# Antibody substitutions against an ArsR family regulator

The binder covers a patch of strands, adjoining loops and a little helix on an ArsR family transcriptional regulator from Halobacteria. Acidic side chains lie across this surface, interspersed with prolines and small polar residues.

Target sequence: MTDVRFENGKRVIQRWDTVFSAVAAEPRRQLLVSLLDASPDGTVPLPESAINPNVPANPGTLEQELYHEHLPILADSGFIEWTVDPLVAARGPRFEEVAIVFDALHGVAGEIPDSLVVGCQRLERERQLSGDTGSDSRGRF

Starting antibody Fv: VH: QVQLVQSGAEVKKPGASVKVSCKAFGYTFDDYLIHWVRQAPGQGLEWVGWIDPLTGKTNYAQKFQGRVTMTRDTSISTAYMELSRLRSDDTAVYYCARRDPEVLVHAIWGQGTMVTVSS VL: DIQMTQSPSSVSASVGDRVTIACRASESVGNNLNWYQQRPGKAPQLLIYAASHLYSGVPSRFSGSGSGTDFTLTINSLQPEDFATYYCQQDYSNPRTFGGGTKLEIK

Predicted complex (target, then binder):
């Protein structure tokens, strides 16, 4: 192994660790999916865009968690940019590195076990869309 | 300093194509979408579309779908907008623009490229 | 597409006057509304973002207000350098759309 291949391998490992750390919290997953669905150059409002509609949340508490923990984690990694006033987020320069996780999971939603899908509105929707469009090009489900 | 520098004015006949360039300076080109906006003489501003230099993905306003192609060459930090089957009402100044990350709104604009379409 | 309607299309005013420009969106854009100033022969320059926030370097005589569908740009105590055309622009959704512009002429 050359020194270049060794250093590149370490960098790739660190980037994957960063990606998985980014997706290891529900408010971060909700925000990233909201940004995925929004225009790539658009902003999304907070805390609204980080709320899981299936889980009761205190918006004020979520806003504090976003400000002090979640937004800094995502921004430090380059996945988002955000401002305090107004409190909004947008895709950061490395957003595509984390987006691939959601693209992959959404693409195989029909194969994901029910324990990880039932109750996740987005994955439930992707499972329905895969059944509706992916296997029947004749205009049927 | 961050800046966008565009190619010079073009004169074209109806039915031809034009390709406008936008070269980025002072930042990592792949990090920001490049938007294209045009302005006919004496008229308002009209969004044409954007390109993501990292992925090559594009989004075009419906009005231009089928006539516009946006590309980039990352090795020279340059975005391109090509408009085909030109008509006289395509006469406009064409701008490229980039977001200011401190406010998340487009505040960095190229100087504009005048494209004139006449018989 | 979200249509942006500006009024008036032009205004003649004197130095020191207060000028108000209206912008209406055909559907709600929340606070995703920006104001640009364009001087003849120049690219647009950002004045106001997120409906009411002044961009860096913009004089405090400029202010923006409104949300949803109805927005206002106000220039208090008009100065000679304010001769320009003003555009509102929504960045809520694609295609991003601009108002038709308001040309401000100084008497």
């Amino acid at each position: 192994m050359t020194d270049v291949r060794f250093e590149n391998g370490k960098r790739v490992i660190q980037r994957w660790d960063t990606v998985f750390s980014a997706v290891a919290a529900e408010p971060r997953r909700q925000l990233l999916v909201s940004l995925l669905d929004a225009s790539p150059d658009g902003t999304v409002p907070l805390p609204e865009s980080a709320i899981n509609p299936n889980v009761p949340a205190n918006p004020g508490t979520l806003e504090q968690e976003l400000y002090h923990e979640h937004l800094p984690i995502l921004a430090d990694s380059g996945f988002i940019e955000w401002t305090v006033d107004p409190l909004v987020a947008a895709r950061g320069p490395r957003f595509e590195e984390v987006a691939i996780v959601f693209d992959a999971l959404h693409g195989v939603a029909g194969e994901i076990p029910d324990s990880l899908v039932v109750g996740c509105q987005r994955l439930e929707r992707e499972r329905q869309l895969s059944g509706d469009t992916g296997s029947d090009s004749r205009g049927r489900f | 300093q961050v800046q966008l520098v565009q190619s010079g004015a073009e004169v074209k006949k109806p039915g031809a194509s034009v390709k406008v360039s936008c070269k980025a300076f002072g930042y990592t080109f792949d990090d920001y979408l490049i938007h294209w906006v045009r302005q006919a003489p004496g008229q308002g501003l009209e969004w044409v579309g954007w390109i993501d230099p990292l992925t090559g993905k594009t989004n075009y306003a419906q009005k231009f779908q089928g006539r516009v192609t946006m590309t980039r060459d990352t090795s020279i930090s340059t975005a391109y907008m090509e408009l085909s089957r030109l008509r006289s009402d395509d006469t406009a100044v064409y701008y490229c623009a980039r977001r200011d990350p401190e406010v998340l709104v487009h505040a960095i604009w190229g100087q504009g490229t005048m494209v004139t379409v006449s018989s | 597409d979200i249509q942006m309607t500006q009024s008036p299309s032009s205004v003649s005013a004197s130095v020191g006057d207060r000028v108000t420009i209206a912008c209406r969106a055909s559907e709600s854009v929340g606070n995703n509304l920006n104001w640009y100033q364009q001087r003849p022969g120049k690219a647009p320059q950002l004045l106001i973002y997120a409906a009411s926030h002044l961009y860096s370097g913009v004089p405090s005589r400029f202010s923006g207000s409104g949300s949803g569908t109805d927005f206002t740009l106000t220039i208090n105590s008009l100065q000679p350098e304010d001769f320009a055309t003003y555009y509102c622009q929504q960045d809520y959704s694609n295609p991003r759309t601009f108002g038709g512009g308001t040309k401000l002429e100084i008497k």

All complex structures here are predicted, and each effect on binding is judged from a computed interface score rather than measured. Numbering is sequential along each chain, and antibody residues are marked heavy or light. Each candidate is compared with the parent sequence, the best design up to that point.

## Asparagine in place of heavy Leu33

Q: What does asparagine in place of heavy Leu33, in CDR-H1, do?

A: It is predicted to be tolerated, without gain, so the parent sequence stays. Leucine rests against target Pro40 and Asp41, whereas the similarly sized asparagine hydrogen-bonds to Asp41. Light Asn32 also gains a hydrogen bond to target Thr43. The polar contacts may offset the lost packing.

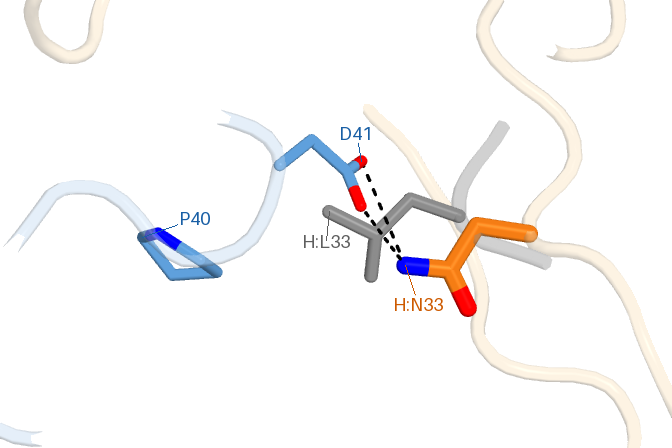
Heavy Leu33 (gray) and its asparagine replacement (orange) are shown with target Pro40 and Asp41 (blue). Only one of the repeated predictions is pictured each time, with dashes for its possible hydrogen bonds; the text counts only contacts that most of the models share.

## Valine in place of heavy Leu33

Q: How does valine in place of heavy Leu33 fare?

A: Computed binding goes down sharply, and leucine stays. No reliable bound arrangement emerges. Valine is shorter and branches nearer the backbone, so it may fail to reach target Pro40 and Asp41.

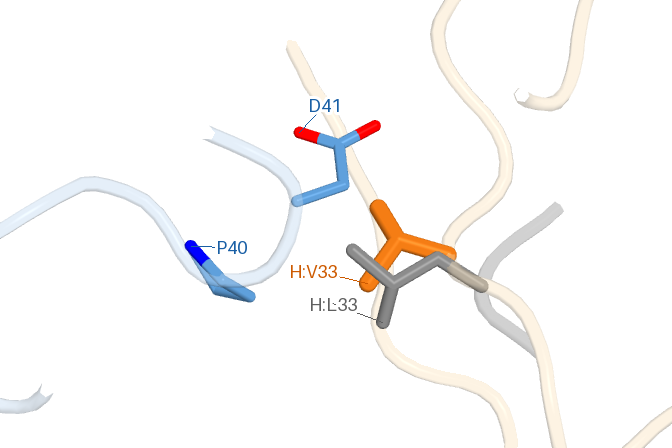
Valine replaces heavy Leu33 near target Pro40 and Asp41.

## Aspartate in place of heavy Tyr32

Q: What about aspartate in place of heavy Tyr32, next door in CDR-H1?

A: This candidate is far inferior by the score and is dropped. Tyrosine only grazes target Glu81, yet with aspartate the complex cannot be confidently modelled. Charge repulsion is plausible, but so slight a contact does not explain the loss.

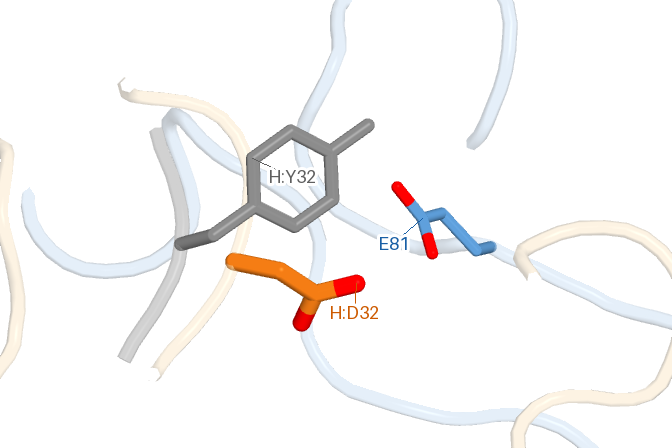
Aspartate replaces heavy Tyr32 near target Glu81.

## Phenylalanine in place of heavy Leu104

Q: What follows from phenylalanine in place of heavy Leu104, in CDR-H3?

A: The candidate is expected to be a much weaker binder, so leucine remains. Leucine nestles among target Thr43, Glu81, Thr83 and Ala90, while phenylalanine leaves the antibody's placement uncertain. The ring may be too bulky for that space.

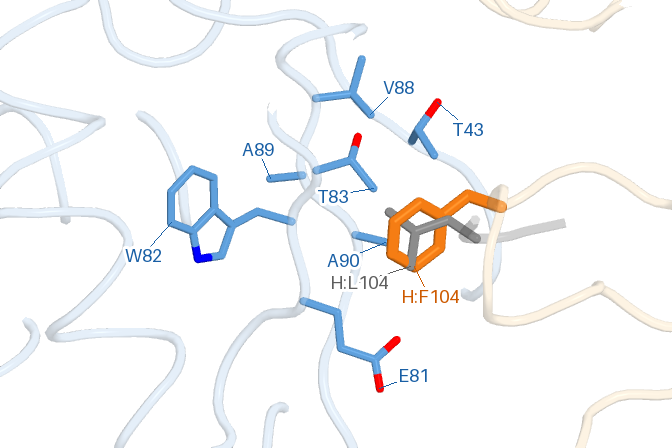
Phenylalanine replaces heavy Leu104 among target residues including Thr43, Glu81, Thr83 and Ala90.

## Arginine in place of heavy Leu33

Q: What happens with arginine in place of heavy Leu33?

A: The modelled interaction gets weaker, and the parent sequence stands. Arginine hydrogen-bonds to the backbone of target Pro40, but leucine's packing disappears, as does that of heavy Trp50 against Pro40. The long side chain may disturb the local fit.

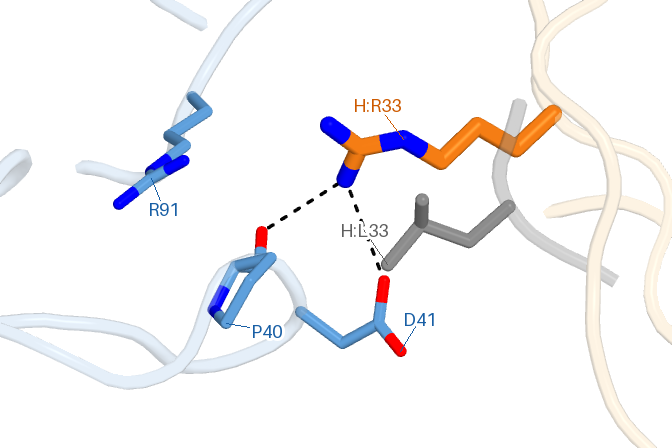
Arginine replaces heavy Leu33 near target Pro40, Asp41 and Arg91.

## Methionine in place of light His53

Q: How does CDR-L2 respond to methionine in place of light His53?

A: The substitution is predicted to be severely damaging and is discarded. Histidine lies against target Asp85 and Pro86 and hydrogen-bonds to the side chain and backbone of Asp85. Methionine yields no dependable complex, perhaps because its side chain cannot donate hydrogen bonds.

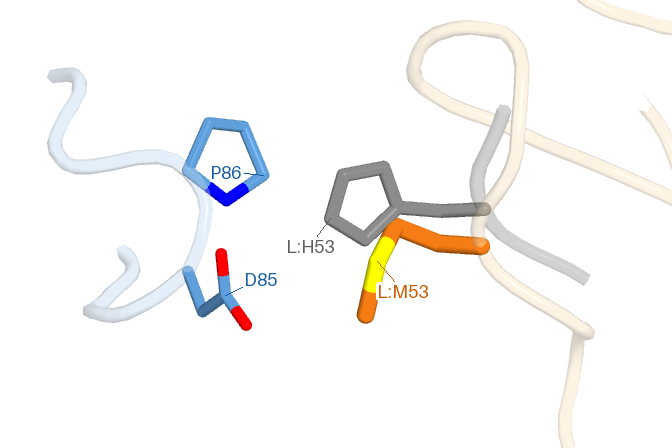
Methionine replaces light His53 beside target Asp85 and Pro86.

## Tryptophan in place of light Arg96

Q: What does tryptophan in place of light Arg96, in CDR-L3, do?

A: Computed binding goes up, and tryptophan enters the parent sequence. Arginine hydrogen-bonds to target Ser39 and holds target Asp41 through packing, a backbone hydrogen bond and a salt bridge. Tryptophan makes no persistent contact here, but heavy Arg99 gains a salt bridge to Asp41, and light Asn32 a hydrogen bond to target Thr43. The benefit may be indirect, with one arginine making way for another.

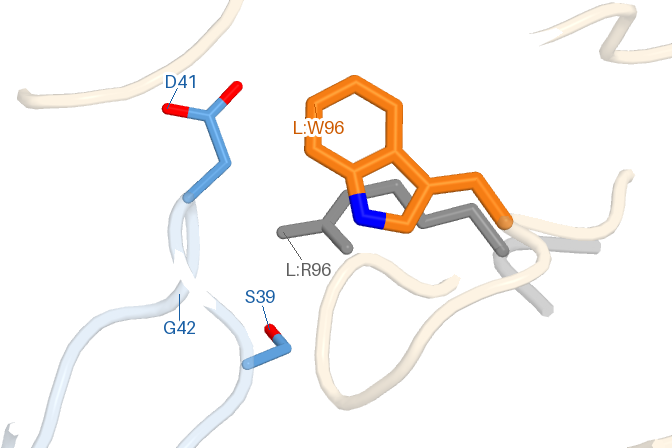
Tryptophan replaces light Arg96 near target Ser39, Asp41 and Gly42.

## Aspartate in place of heavy Glu102

Q: Does aspartate in place of heavy Glu102, in CDR-H3, matter?

A: Computed binding holds about level, and glutamate stays. Either side chain merely brushes target Thr83, so shortening it while keeping the charge probably changes little.

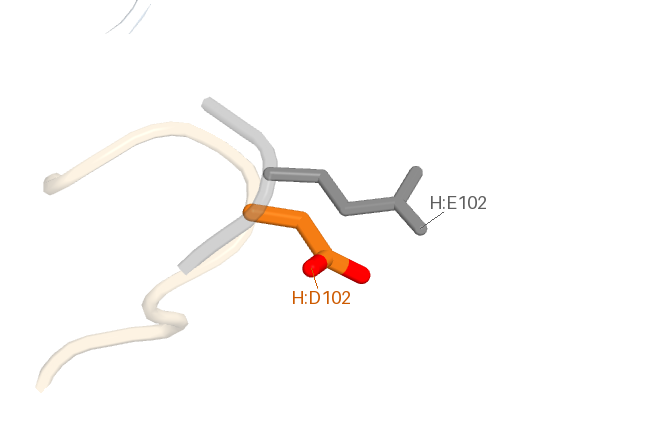
Aspartate replaces heavy Glu102, with no target residue close enough to draw.

## Alanine in place of heavy Leu33

Q: What about alanine in place of heavy Leu33?

A: The modelled interaction gets much weaker, so leucine is retained. In this parent sequence leucine leans on target Asp41, and with alanine no trustworthy complex emerges. Like valine, alanine may be too short.

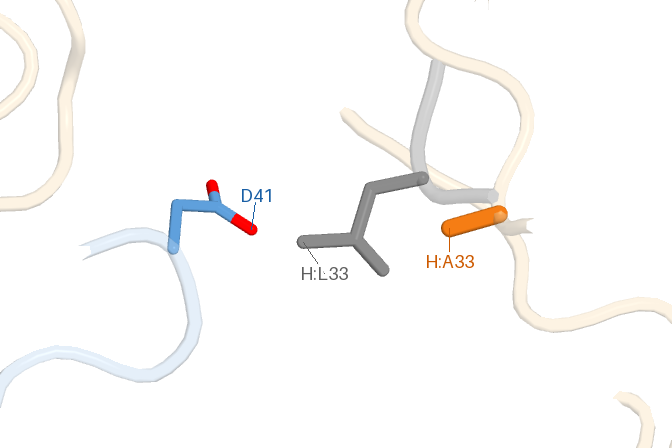
Alanine replaces heavy Leu33 beside target Asp41.

## Glycine in place of light Asn32

Q: What follows from glycine in place of light Asn32, in CDR-L1?

A: The candidate is inferior by the score and is set aside. Asparagine hydrogen-bonds to target Thr43, while glycine keeps no stable contact. Losing that bond is the likely cost.

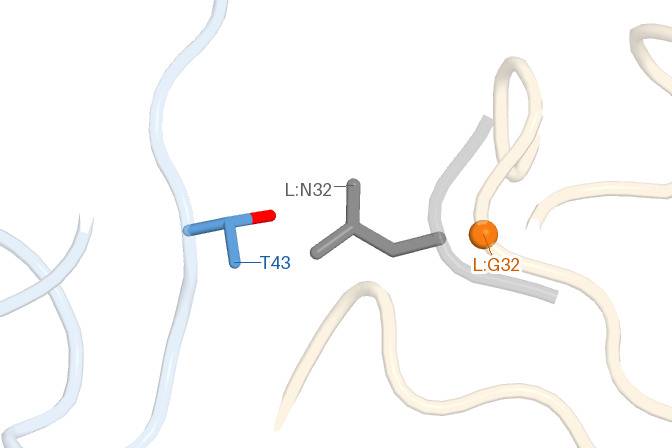
Glycine replaces light Asn32 near target Thr43.

## Tyrosine in place of light His53

Q: How does tyrosine in place of light His53 fare?

A: This candidate is expected to be a stronger binder and becomes the parent sequence. Both rings hydrogen-bond to target Asp85 and rest against it and Pro86. Tyrosine may fit more snugly, though the matching contacts leave the gain unexplained.

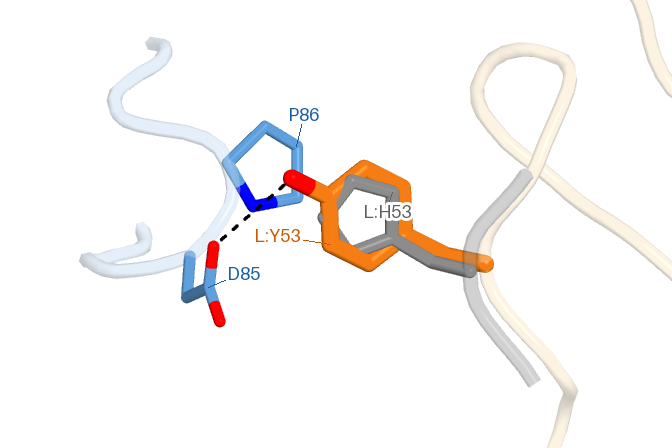
Tyrosine replaces light His53 beside target Asp85 and Pro86.

## Leucine in place of light Tyr53

Q: What happens with leucine in place of light Tyr53?

A: Computed binding goes down steeply, and tyrosine stays. Leucine still touches target Pro86 but loses both the hydrogen bond and the packing with target Asp85. New contact between heavy Thr55 and target Glu96 does not compensate. As with methionine, the missing polar group seems responsible.

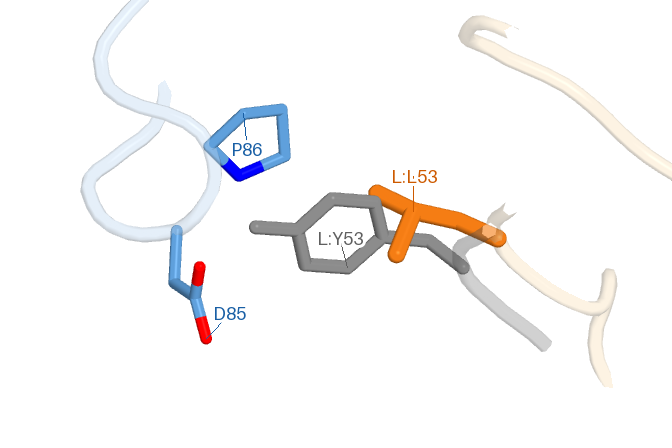
Leucine replaces light Tyr53 beside target Asp85 and Pro86.

## Lysine in place of light Tyr53

Q: And lysine in place of light Tyr53?

A: It is predicted to be damaging, though less so than leucine, and is not kept. Lysine retains packing against target Asp85 and Pro86 and exchanges the hydrogen bond for a salt bridge to Asp85. Light Ala50 also gains contact with Pro86. A flexible charged chain apparently suits this loop less than tyrosine's rigid, hydroxyl-bearing ring.

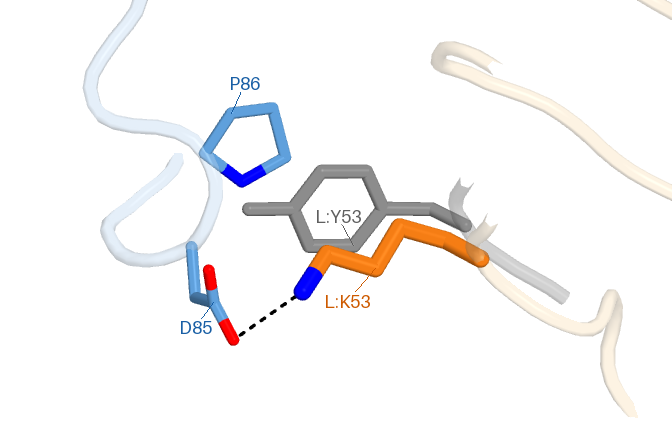
Lysine replaces light Tyr53 beside target Asp85 and Pro86.

## Arginine in place of light Trp96

Q: What does arginine in place of light Trp96 do in the present parent sequence?

A: The modelled interaction gets weaker, so tryptophan remains. Arginine recovers its packing, backbone hydrogen bond and salt bridge with target Asp41. Meanwhile heavy Arg99 loses its salt bridge to that residue, and heavy His106 its hydrogen bond and packing. This suggests that the two chains compete for one aspartate.

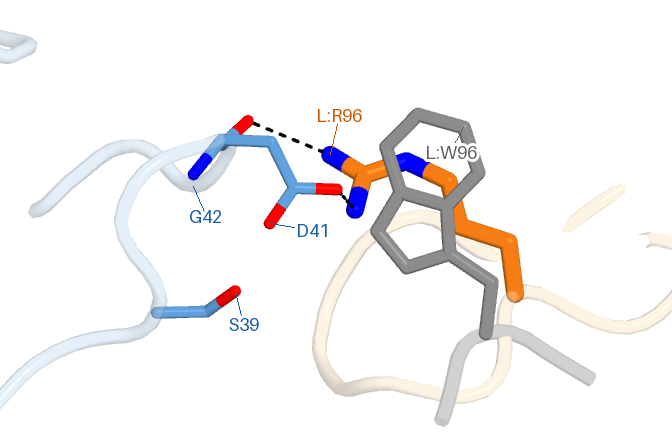
Arginine replaces light Trp96 near target Ser39, Asp41 and Gly42.

## Histidine in place of heavy Tyr32

Q: How does histidine in place of heavy Tyr32 compare?

A: The two are about equal by the score, and tyrosine stays. Its glancing touch on target Glu81 gives way to no consistent contact. Given the aspartate result, a ring or the absence of negative charge may matter more than that touch.

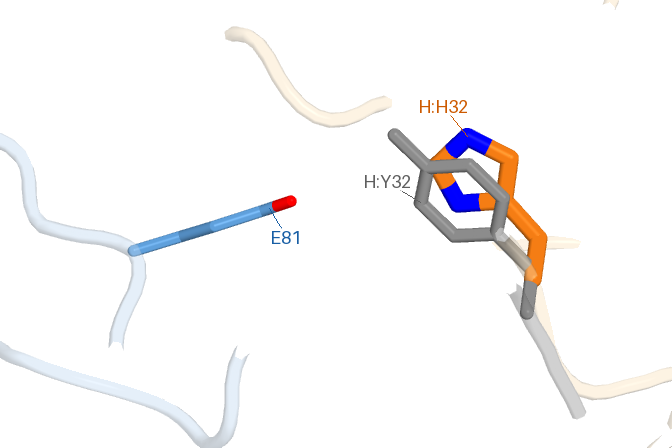
Histidine replaces heavy Tyr32 near target Glu81.

## Aspartate in place of light Asn94

Q: Does aspartate in place of light Asn94, in CDR-L3, matter?

A: It is predicted to be advantageous and is carried forward. In the parent sequence asparagine only skims target Ser39 and Pro40, whereas aspartate hydrogen-bonds to Ser39. Light Trp96 now also bonds to Ser39 and lies against target Asp41, although heavy Leu33 loses contact with Pro40. A carboxylate is a good acceptor for a serine hydroxyl and may settle the two loops together.

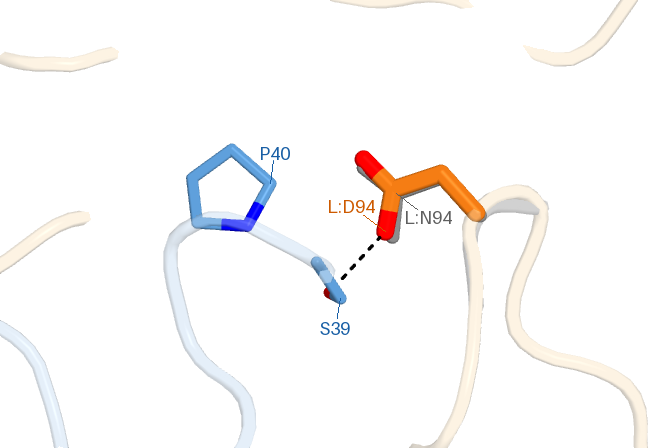
Aspartate replaces light Asn94 near target Ser39 and Pro40.

## The resulting design

The best design carries tyrosine in place of light His53, aspartate in place of light Asn94 and tryptophan in place of light Arg96, with the heavy chain unchanged. It is far superior to the start by the score, and its interface is confidently predicted.

Final sequence: VH: QVQLVQSGAEVKKPGASVKVSCKAFGYTFDDYLIHWVRQAPGQGLEWVGWIDPLTGKTNYAQKFQGRVTMTRDTSISTAYMELSRLRSDDTAVYYCARRDPEVLVHAIWGQGTMVTVSS VL: DIQMTQSPSSVSASVGDRVTIACRASESVGNNLNWYQQRPGKAPQLLIYAASYLYSGVPSRFSGSGSGTDFTLTINSLQPEDFATYYCQQDYSDPWTFGGGTKLEIK

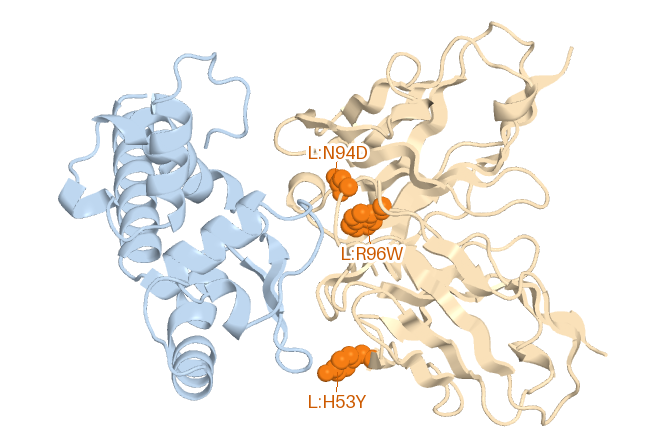
The whole complex shows the target in pale blue and the antibody in pale orange, with side chains that differ from the start as orange spheres.

What does this target want from a binder? The predictions favor surrounding target Asp41 with heavy His35, Arg99 and His106, plus a medium-sized leucine or asparagine at heavy 33. Heavy Arg99 also pairs with target Glu81, while heavy Leu104 fits against the strands. On the light chain, they favor Asp94 and Trp96 at target Ser39, Asn32 at target Thr43, and a hydrogen-bonding ring, preferably Tyr53, at target Asp85 and Pro86.

They disfavor short or very long side chains at heavy 33, aspartate at heavy 32, phenylalanine at heavy 104, glycine at light 32 and nonpolar side chains at light 53. Even on this acidic surface, positive charge needs the right position: lysine at light 53 and arginine at light 96 both form salt bridges, yet lower computed binding.